# Designing a minibinder against a 4-hydroxyphenylacetate 3-hydroxylase domain

Our target is a bacterial protein containing a 4-hydroxyphenylacetate 3-hydroxylase C-terminal domain. Nothing here rests on measurement: every structure and every effect on binding is predicted.

The target sequence: MHRSTFHGVTRLAVKIDFICGLFIKGVEATGVADFRGIQTRVGEMLAWRNLFWAISDAMAKSPNPWHNGALLPNLDYGLAYRWFMSLGYPRIKEIIEQDLGSALIYINSHAKDFAAPELEPYLKKYMRGSNGMDAVERVKLMKLIWDSVGTEFASRHELYERNYTGSHENVRIELLLAAQMSGQVQEYKGFAEQCMMDYDLDGWLDRDYHWPLDE

We start from a three-helix minibinder of 71 residues: MSLEDRYDEAFDEALDNPSPTAYARFQLASYEFQKEKYEKANDPDSDLLIELYQEEIDETKEEIKELEAEE

Predicted starting complex, target first:
Amino acid sequence: MHRSTFHGVTRLAVKIDFICGLFIKGVEATGVADFRGIQTRVGEMLAWRNLFWAISDAMAKSPNPWHNGALLPNLDYGLAYRWFMSLGYPRIKEIIEQDLGSALIYINSHAKDFAAPELEPYLKKYMRGSNGMDAVERVKLMKLIWDSVGTEFASRHELYERNYTGSHENVRIELLLAAQMSGQVQEYKGFAEQCMMDYDLDGWLDRDYHWPLDE
Amino acid sequence: MSLEDRYDEAFDEALDNPSPTAYARFQLASYEFQKEKYEKANDPDSDLLIELYQEEIDETKEEIKELEAEE
């Protein structure tokens, strides 16, 4: 479980790098890359990318001990990945659908009719851009972004991620159960209990601190 | 050619001509580049990272062989 969770988060992080590259190319190809809303959602996607790379690195750099001085990737951080994956990956797909989805759906429905006069204003909108990419390349890029998110090209990797992360409720229960079994729950409660025992009203009465509600 | 250059080329190839094989080659380049970064780090905690990236490299090489055989 420790090693397979590391491989899972690392494979996800690499896929998000690729998806980010496709998405950035896509928003540039449609001429919308400078819109503030688009830039904000690119930043949000990159934040998810950075989180999963950080978890991958931390799992190996803060390992769990094993028999005979051997080391395993940190499972607590791996369980955090399983939870955050259930939020981040659907959100990344939603951003792609929100910012490029109507263009992708429209072009896929009318791919053979690019010369049709009634489509010309719509095609001019999606061919706007400064990157020098021609109309065929833009359609290919948009189609491939859609395929990478929701098709068999992406399905093998996505199916792995679905089967690996489990349901949202199960992942949260597993985190609690792992903390209970490792003694972390008692440790965290014990810290709070010690703070309460060390802190008394005589300490408060000996300070110049006044409780705001007494005013 | 540096591993960073191979990563950049594989990334661009996967974006420009996407296929399961091009993506797998990008995965391989990513893992090799990450492994090198930890091999060059003077950090004794990197040994586990290097081992784990080698496992990903080995698995990805087998995936590429399977994909190329299907072509």
């Amino acid at each position: 479980m420790h090693r397979s969770t590391f491989h899972g988060v690392t494979r996800l992080a690499v896929k998000i790098d690729f998806i980010c590259g496709l998405f950035i190319k896509g928003v540039e190809a449609t001429g919308v890359a400078d819109f503030r809303g688009i830039q904000t959602r690119v930043g949000e996607m990159l934040a998810w990318r950075n989180l999963f790379w950080a978890i991958s690195d931390a799992m190996a750099k803060s390992p769990n001990p094993w028999h005979n001085g051997a080391l395993l990737p940190n499972l607590d951080y791996g369980l955090a990945y399983r939870w955050f994956m259930s939020l981040g990956y659907p959100r990344i797909k939603e951003i792609i659908e929100q910012d490029l989805g109507s263009a992708l759906i429209y072009i896929n429905s009318h791919a053979k009719d690019f010369a049709a006069p009634e489509l010309e204003p719509y095609l001019k909108k999606y061919m706007r851009g400064s990157n020098g990419m021609d109309a065929v390349e833009r359609v290919k890029l948009m189609k491939l972004i859609w395929d990478s998110v929701g098709t068999e090209f992406a399905s093998r990797h996505e199916l792995y991620e679905r089967n690996y992360t489990g349901s949202h409720e199960n992942v949260r229960i597993e985190l609690l159960l792992a903390a209970q079994m490792s003694g972390q729950v008692q440790e965290y409660k014990g810290f709070a209990e010690q703070c309460m025992m060390d802190y008394d009203l005589d300490g408060w009465l000996d300070r110049d601190y006044h409780w705001p509600l007494d005013e | 050619m540096s591993l960073e250059d191979r990563y950049d080329e594989a990334f661009d190839e996967a974006l420009d001509n996407p296929s399961p094989t091009a993506y797998a080659r990008f995965q391989l380049a990513s893992y090799e580049f990450q492994k090198e970064k930890y091999e060059k780090a003077n950090d004794p905690d990197s040994d586990l990272l290097i081992e784990l990236y080698q496992e990903e490299i080995d698995e990805t090489k087998e995936e590429i062989k399977e994909l190329e055989a299907e072509e």

The site is mostly helical. It includes the target's R3, H7 and R11, a nonpolar stretch around V14 and F18, a surface around W53 and D57, and a patch formed by F6, A60, L71 and P73. Each variant is compared with the parent, meaning the best design so far.

Variant 1. With Y7R, in binder helix 1, the design is predicted to bind more tightly. The tyrosine only grazes target D17, and the arginine has no lasting contact. A backbone hydrogen bond appears between binder D16 and target K140, so the benefit may be indirect. This becomes the parent.

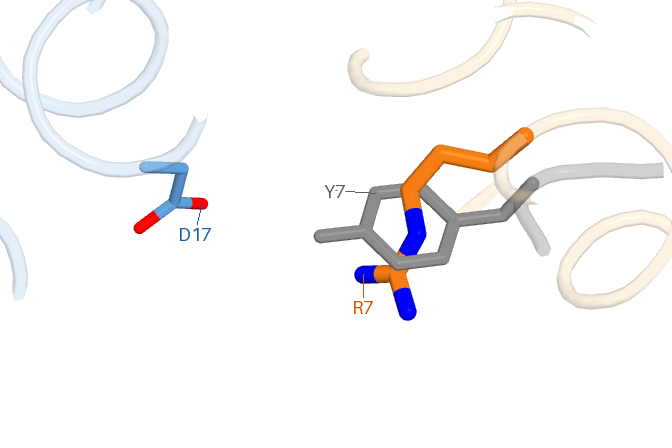
Y7R near target D17, with the old side chain gray, the new one orange and target residues blue. In every panel, a dashed line is a polar contact in that particular model; the text follows the consensus of the predictions, so the two can differ.

Variant 2. L49R, in helix 3, is predicted to bind far more weakly. The leucine rests against target F6, A60 and K61, whereas the variant cannot be placed reliably. A positive charge probably suits neither the nonpolar contacts nor the neighboring lysine. We keep the parent.

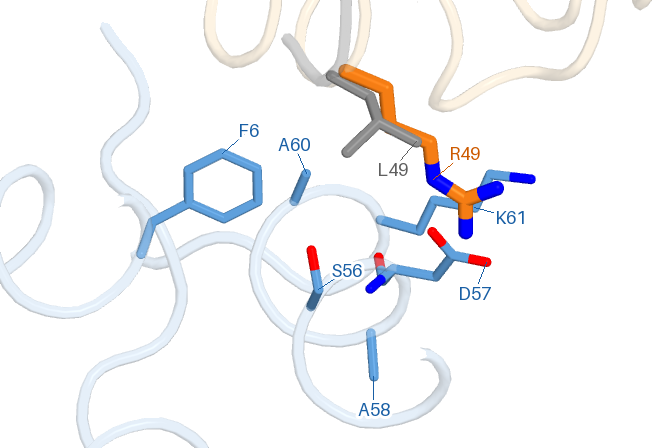
L49R, overlaid on the parent's pose, with target F6, D57, A60 and K61.

Variant 3. S19Y and E59Q together give weaker predicted binding. The loop serine brushes target F153, while the tyrosine finds no steady partner. In helix 3, a salt bridge to target R11 gives way to a hydrogen bond with target H7. Losing the charge pair may be the cost, but neither swap is isolated, and both are dropped.

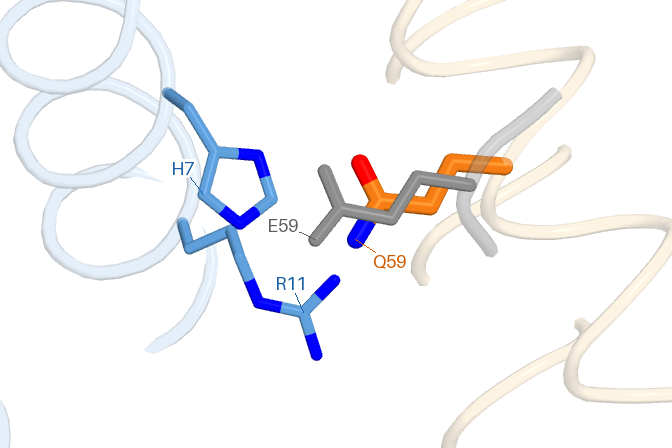
E59Q with target H7 and R11.

Variant 4. Combine F11H and L15I in helix 1, and the design is predicted to bind much more weakly. In the parent, the phenylalanine meets target F18 and G21, and the leucine meets target L22, K25 and L144. The variant has no dependable pose. A more polar ring or an altered branch could disturb this surface, so blame is unclear. Neither stays.

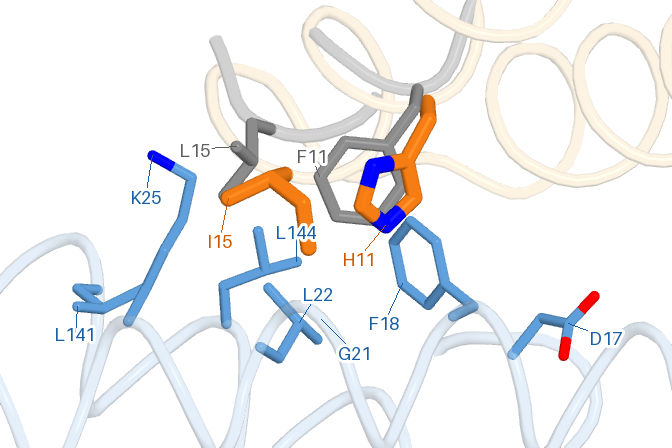
F11H and L15I, overlaid on the parent's pose, with target F18, G21, L22, K25 and L144.

Variant 5. L52N with E56K, both in helix 3, also weakens predicted binding sharply. The leucine covers target R3, F6 and P73; the glutamate hydrogen-bonds to target H7 and pairs with R11. The variant's placement is uncertain. Lost nonpolar contact and a reversed charge are both plausible causes, and the parent stands.

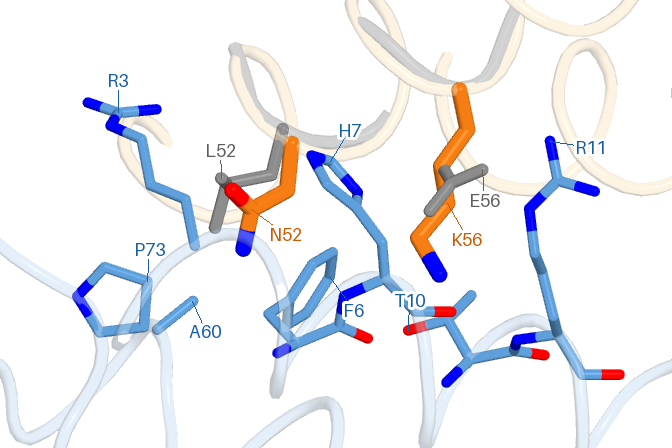
L52N and E56K, overlaid on the parent's pose, with target R3, F6, H7, R11 and P73.

Variant 6. Y38E, in helix 2, is predicted to bind far more weakly, with no trustworthy pose. The tyrosine hydrogen-bonds to target D57. A charged glutamate cannot donate that bond and would probably repel the aspartate, so the tyrosine stays.

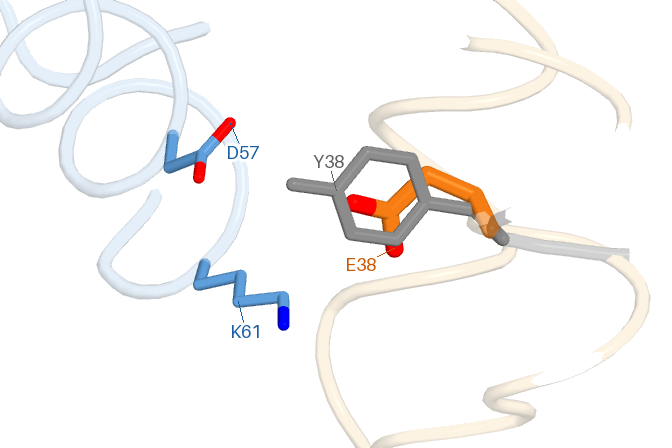
Y38E, overlaid on the parent's pose, with target D57 and K61.

Variant 7. E51Q, in helix 3, leaves predicted binding essentially unchanged. A salt bridge with target R3 fades to a glancing contact. That bridge seems dispensable, perhaps because binder E55 also pairs with R3. We stay with the parent.

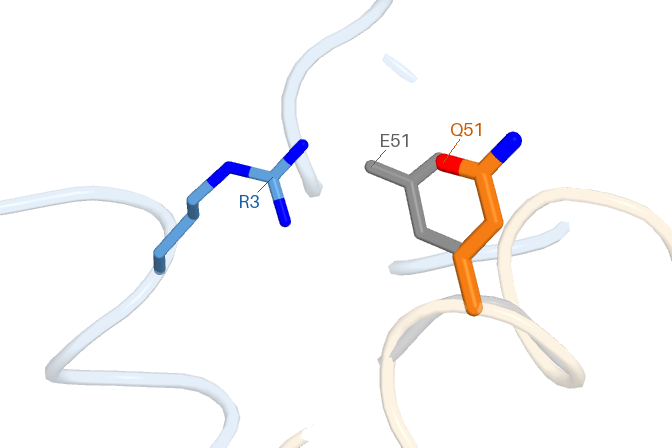
E51Q with target R3.

Variant 8. For Y23I with E55D, the prediction is much weaker binding. The helix 2 tyrosine lies against target F18, F153 and A154, and the helix 3 glutamate reaches target R3 and H7. No convincing pose emerges. Both replacements are shorter and may fall short of their partners, though we cannot separate their effects. Both are discarded.

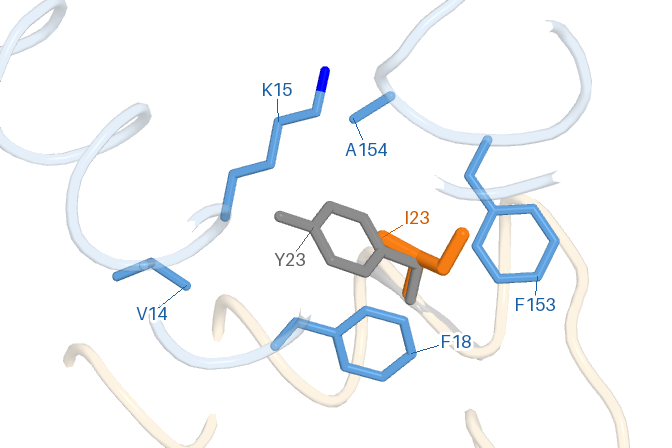
Y23I, overlaid on the parent's pose, with target F18, F153 and A154.

Variant 9. Y31K, in helix 2, is predicted to bind far more weakly. The parent's ring sits against target V14, while the lysine variant has no reliable placement. Lysine gives up a broad nonpolar face and brings positive charge near target R11, either of which could hurt. The parent remains.

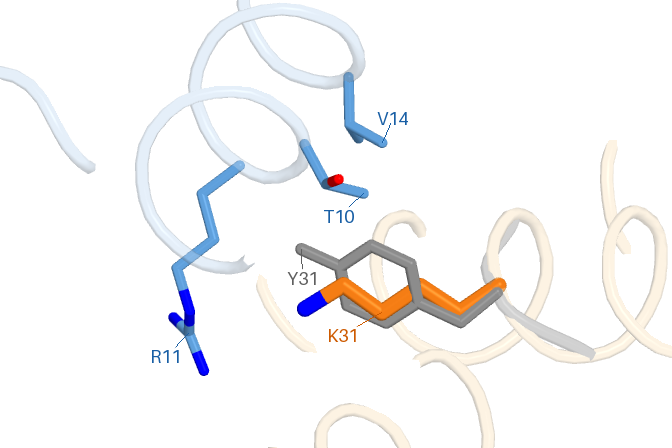
Y31K, overlaid on the parent's pose, with target T10, R11 and V14.

Variant 10. E56H alone causes a large drop in predicted binding, and the pose becomes uncertain. The glutamate engages target H7 and R11. Like the earlier lysine, histidine lacks its negative charge, which suggests that the charge matters here. We keep the glutamate.

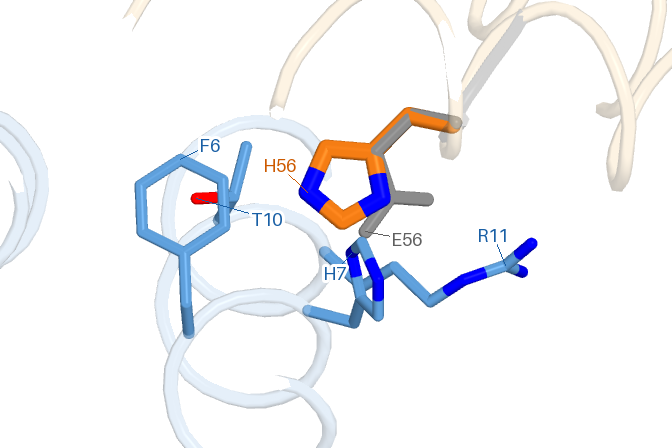
E56H, overlaid on the parent's pose, with target H7 and R11.

Variant 11. Q34R, in helix 2, is predicted to bind more tightly. The glutamine lies against target W53. Arginine preserves that contact and adds a salt bridge to target D57, which apparently outweighs the like charge of nearby target R49. This is our new parent, carrying Y7R and Q34R.

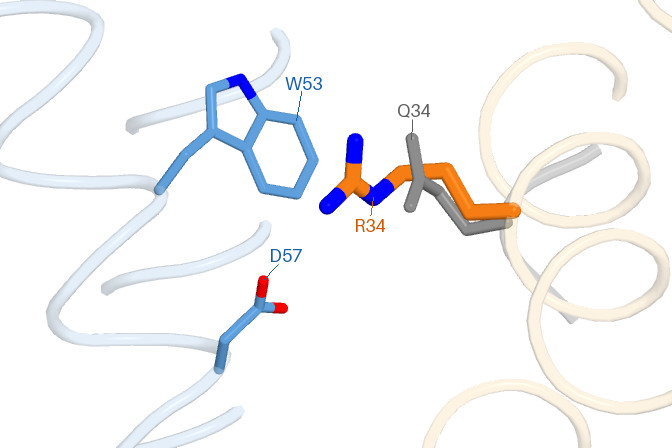
Q34R with target W53 and D57.

Variant 12. Pairing L48F with L49A in helix 3 gives far weaker predicted binding. In the parent, L48 contacts target A60, P63 and L71, and L49 contacts target F6 and A60. The variant cannot be positioned with confidence. The ring might crowd the patch, or the alanine might leave a gap. The pair is set aside.

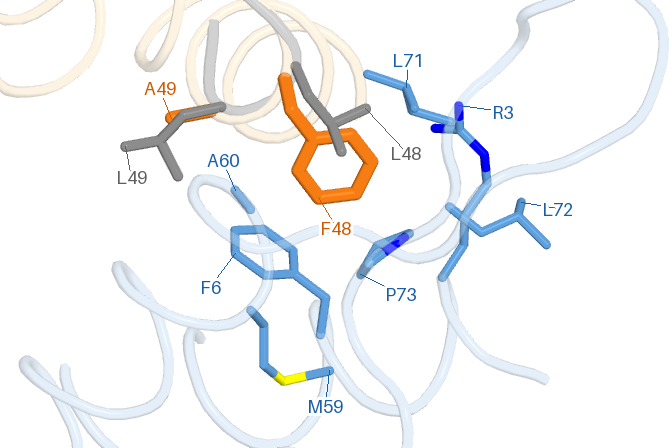
L48F and L49A, overlaid on the parent's pose, with target F6, A60, L71 and P73.

Variant 13. With F11H and E63Q, the design is predicted to bind much more weakly and lacks a dependable pose. The phenylalanine touches target F18, G21 and K25, and the helix 3 glutamate pairs with target R11. F11H now appears in two large losses, making it a suspect, although never alone. The parent stands.

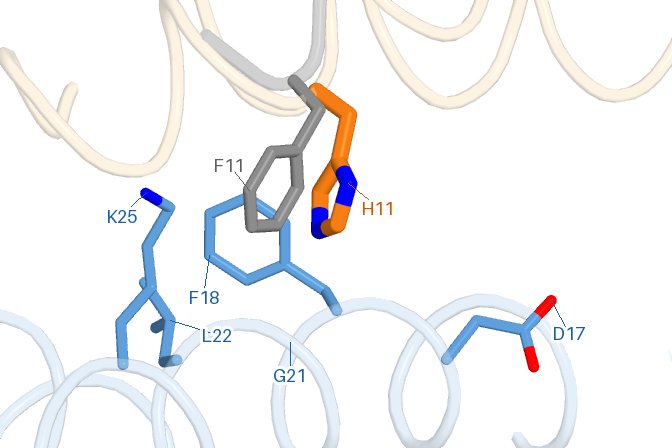
F11H, overlaid on the parent's pose, with target F18, G21 and K25.

Variant 14. L15I by itself makes little difference to predicted binding. Isoleucine keeps the leucine's contacts with target K25 and L144 and also touches L22. Although the parent has since changed, this tolerance points toward F11H as the trouble in variant 4. We retain the leucine.

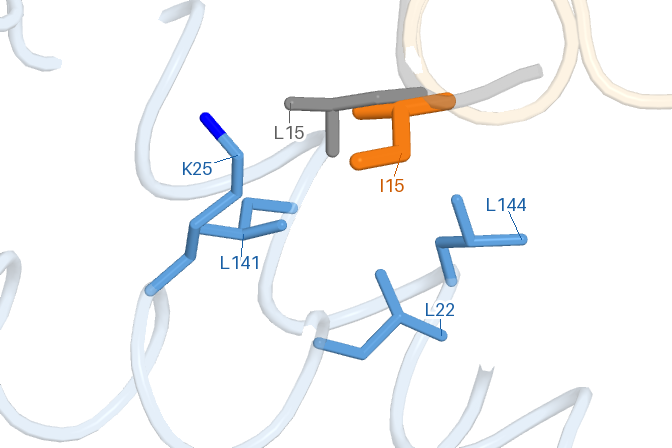
L15I with target L22, K25 and L144.

Variant 15. L48E is predicted to bind far more weakly, leaving the placement unresolved. The leucine nestles against target A60, P63 and L71, a nonpolar patch that probably cannot compensate a carboxylate for losing its water. The swap is dropped.

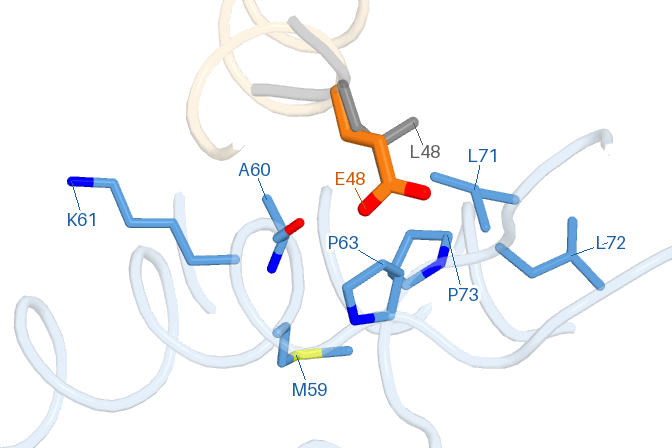
L48E, overlaid on the parent's pose, with target A60, P63 and L71.

Variant 16. Y31F and L48F together are predicted to bind more tightly. F31 keeps the tyrosine's contacts with target T10 and V14 and adds R11. F48 keeps target A60, P63 and L71 and extends to L72 and P73. Elsewhere, binder Q27 and T60 engage target R11, and binder Y53 meets target W53. Binder E51 and L52 lose target R3, and binder E55 loses its hydrogen bond to target H7. Broader nonpolar contact may explain the gain, but neither swap can be credited alone. Since F48 fits here, L49A becomes the likelier problem in variant 12. Both swaps are kept.

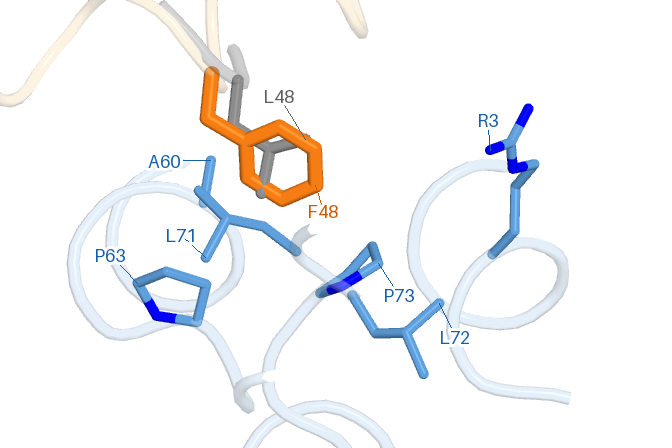
L48F with target A60, P63, L71, L72 and P73.

This last variant is the best overall. It carries Y7R, Y31F, Q34R and L48F, has a confidently modelled interface, and is predicted to bind far more tightly than the starting design.

Its sequence: MSLEDRRDEAFDEALDNPSPTAYARFQLASFEFRKEKYEKANDPDSDFLIELYQEEIDETKEEIKELEAEE

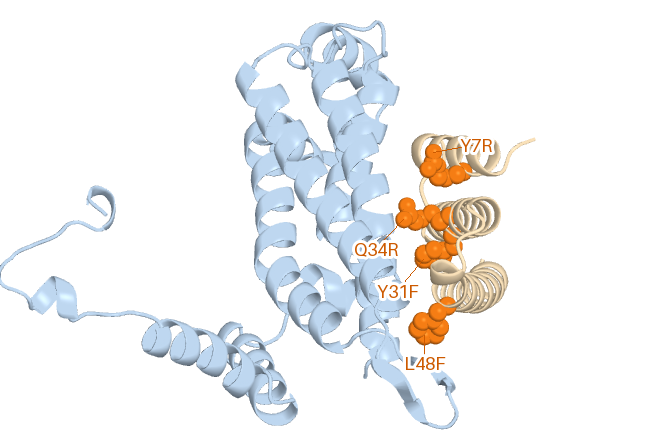
The final complex, with the target pale blue, the binder pale orange and side chains that differ from the start as orange spheres.

So what does this target want? The predictions favor substantial nonpolar side chains in two regions. Binder F11, L15, Y23 and F31 cover the surface around target V14, F18 and L144, with leucine or isoleucine acceptable at 15. Binder F48, L49 and L52 cover the patch around target F6, A60 and P73.

Around these, the predictions favor matched polar partners. Target D57 takes an arginine at binder position 34 and a hydrogen-bonding tyrosine at 38. Target R3, H7 and R11 face the binder's glutamates at 55, 56, 59 and 63, with the clearest evidence for E56, while the charge at 51 appears optional. Arginine at binder position 7 is favored without a steady contact of its own.

The predictions argue against charges at binder positions 31, 48 and 49, an acid facing target D57, and removing the acid at 56. Less certainly, because these swaps only come in pairs, they also discourage histidine at 11, a polar residue at 52, and shorter side chains at 23, 49 and 55.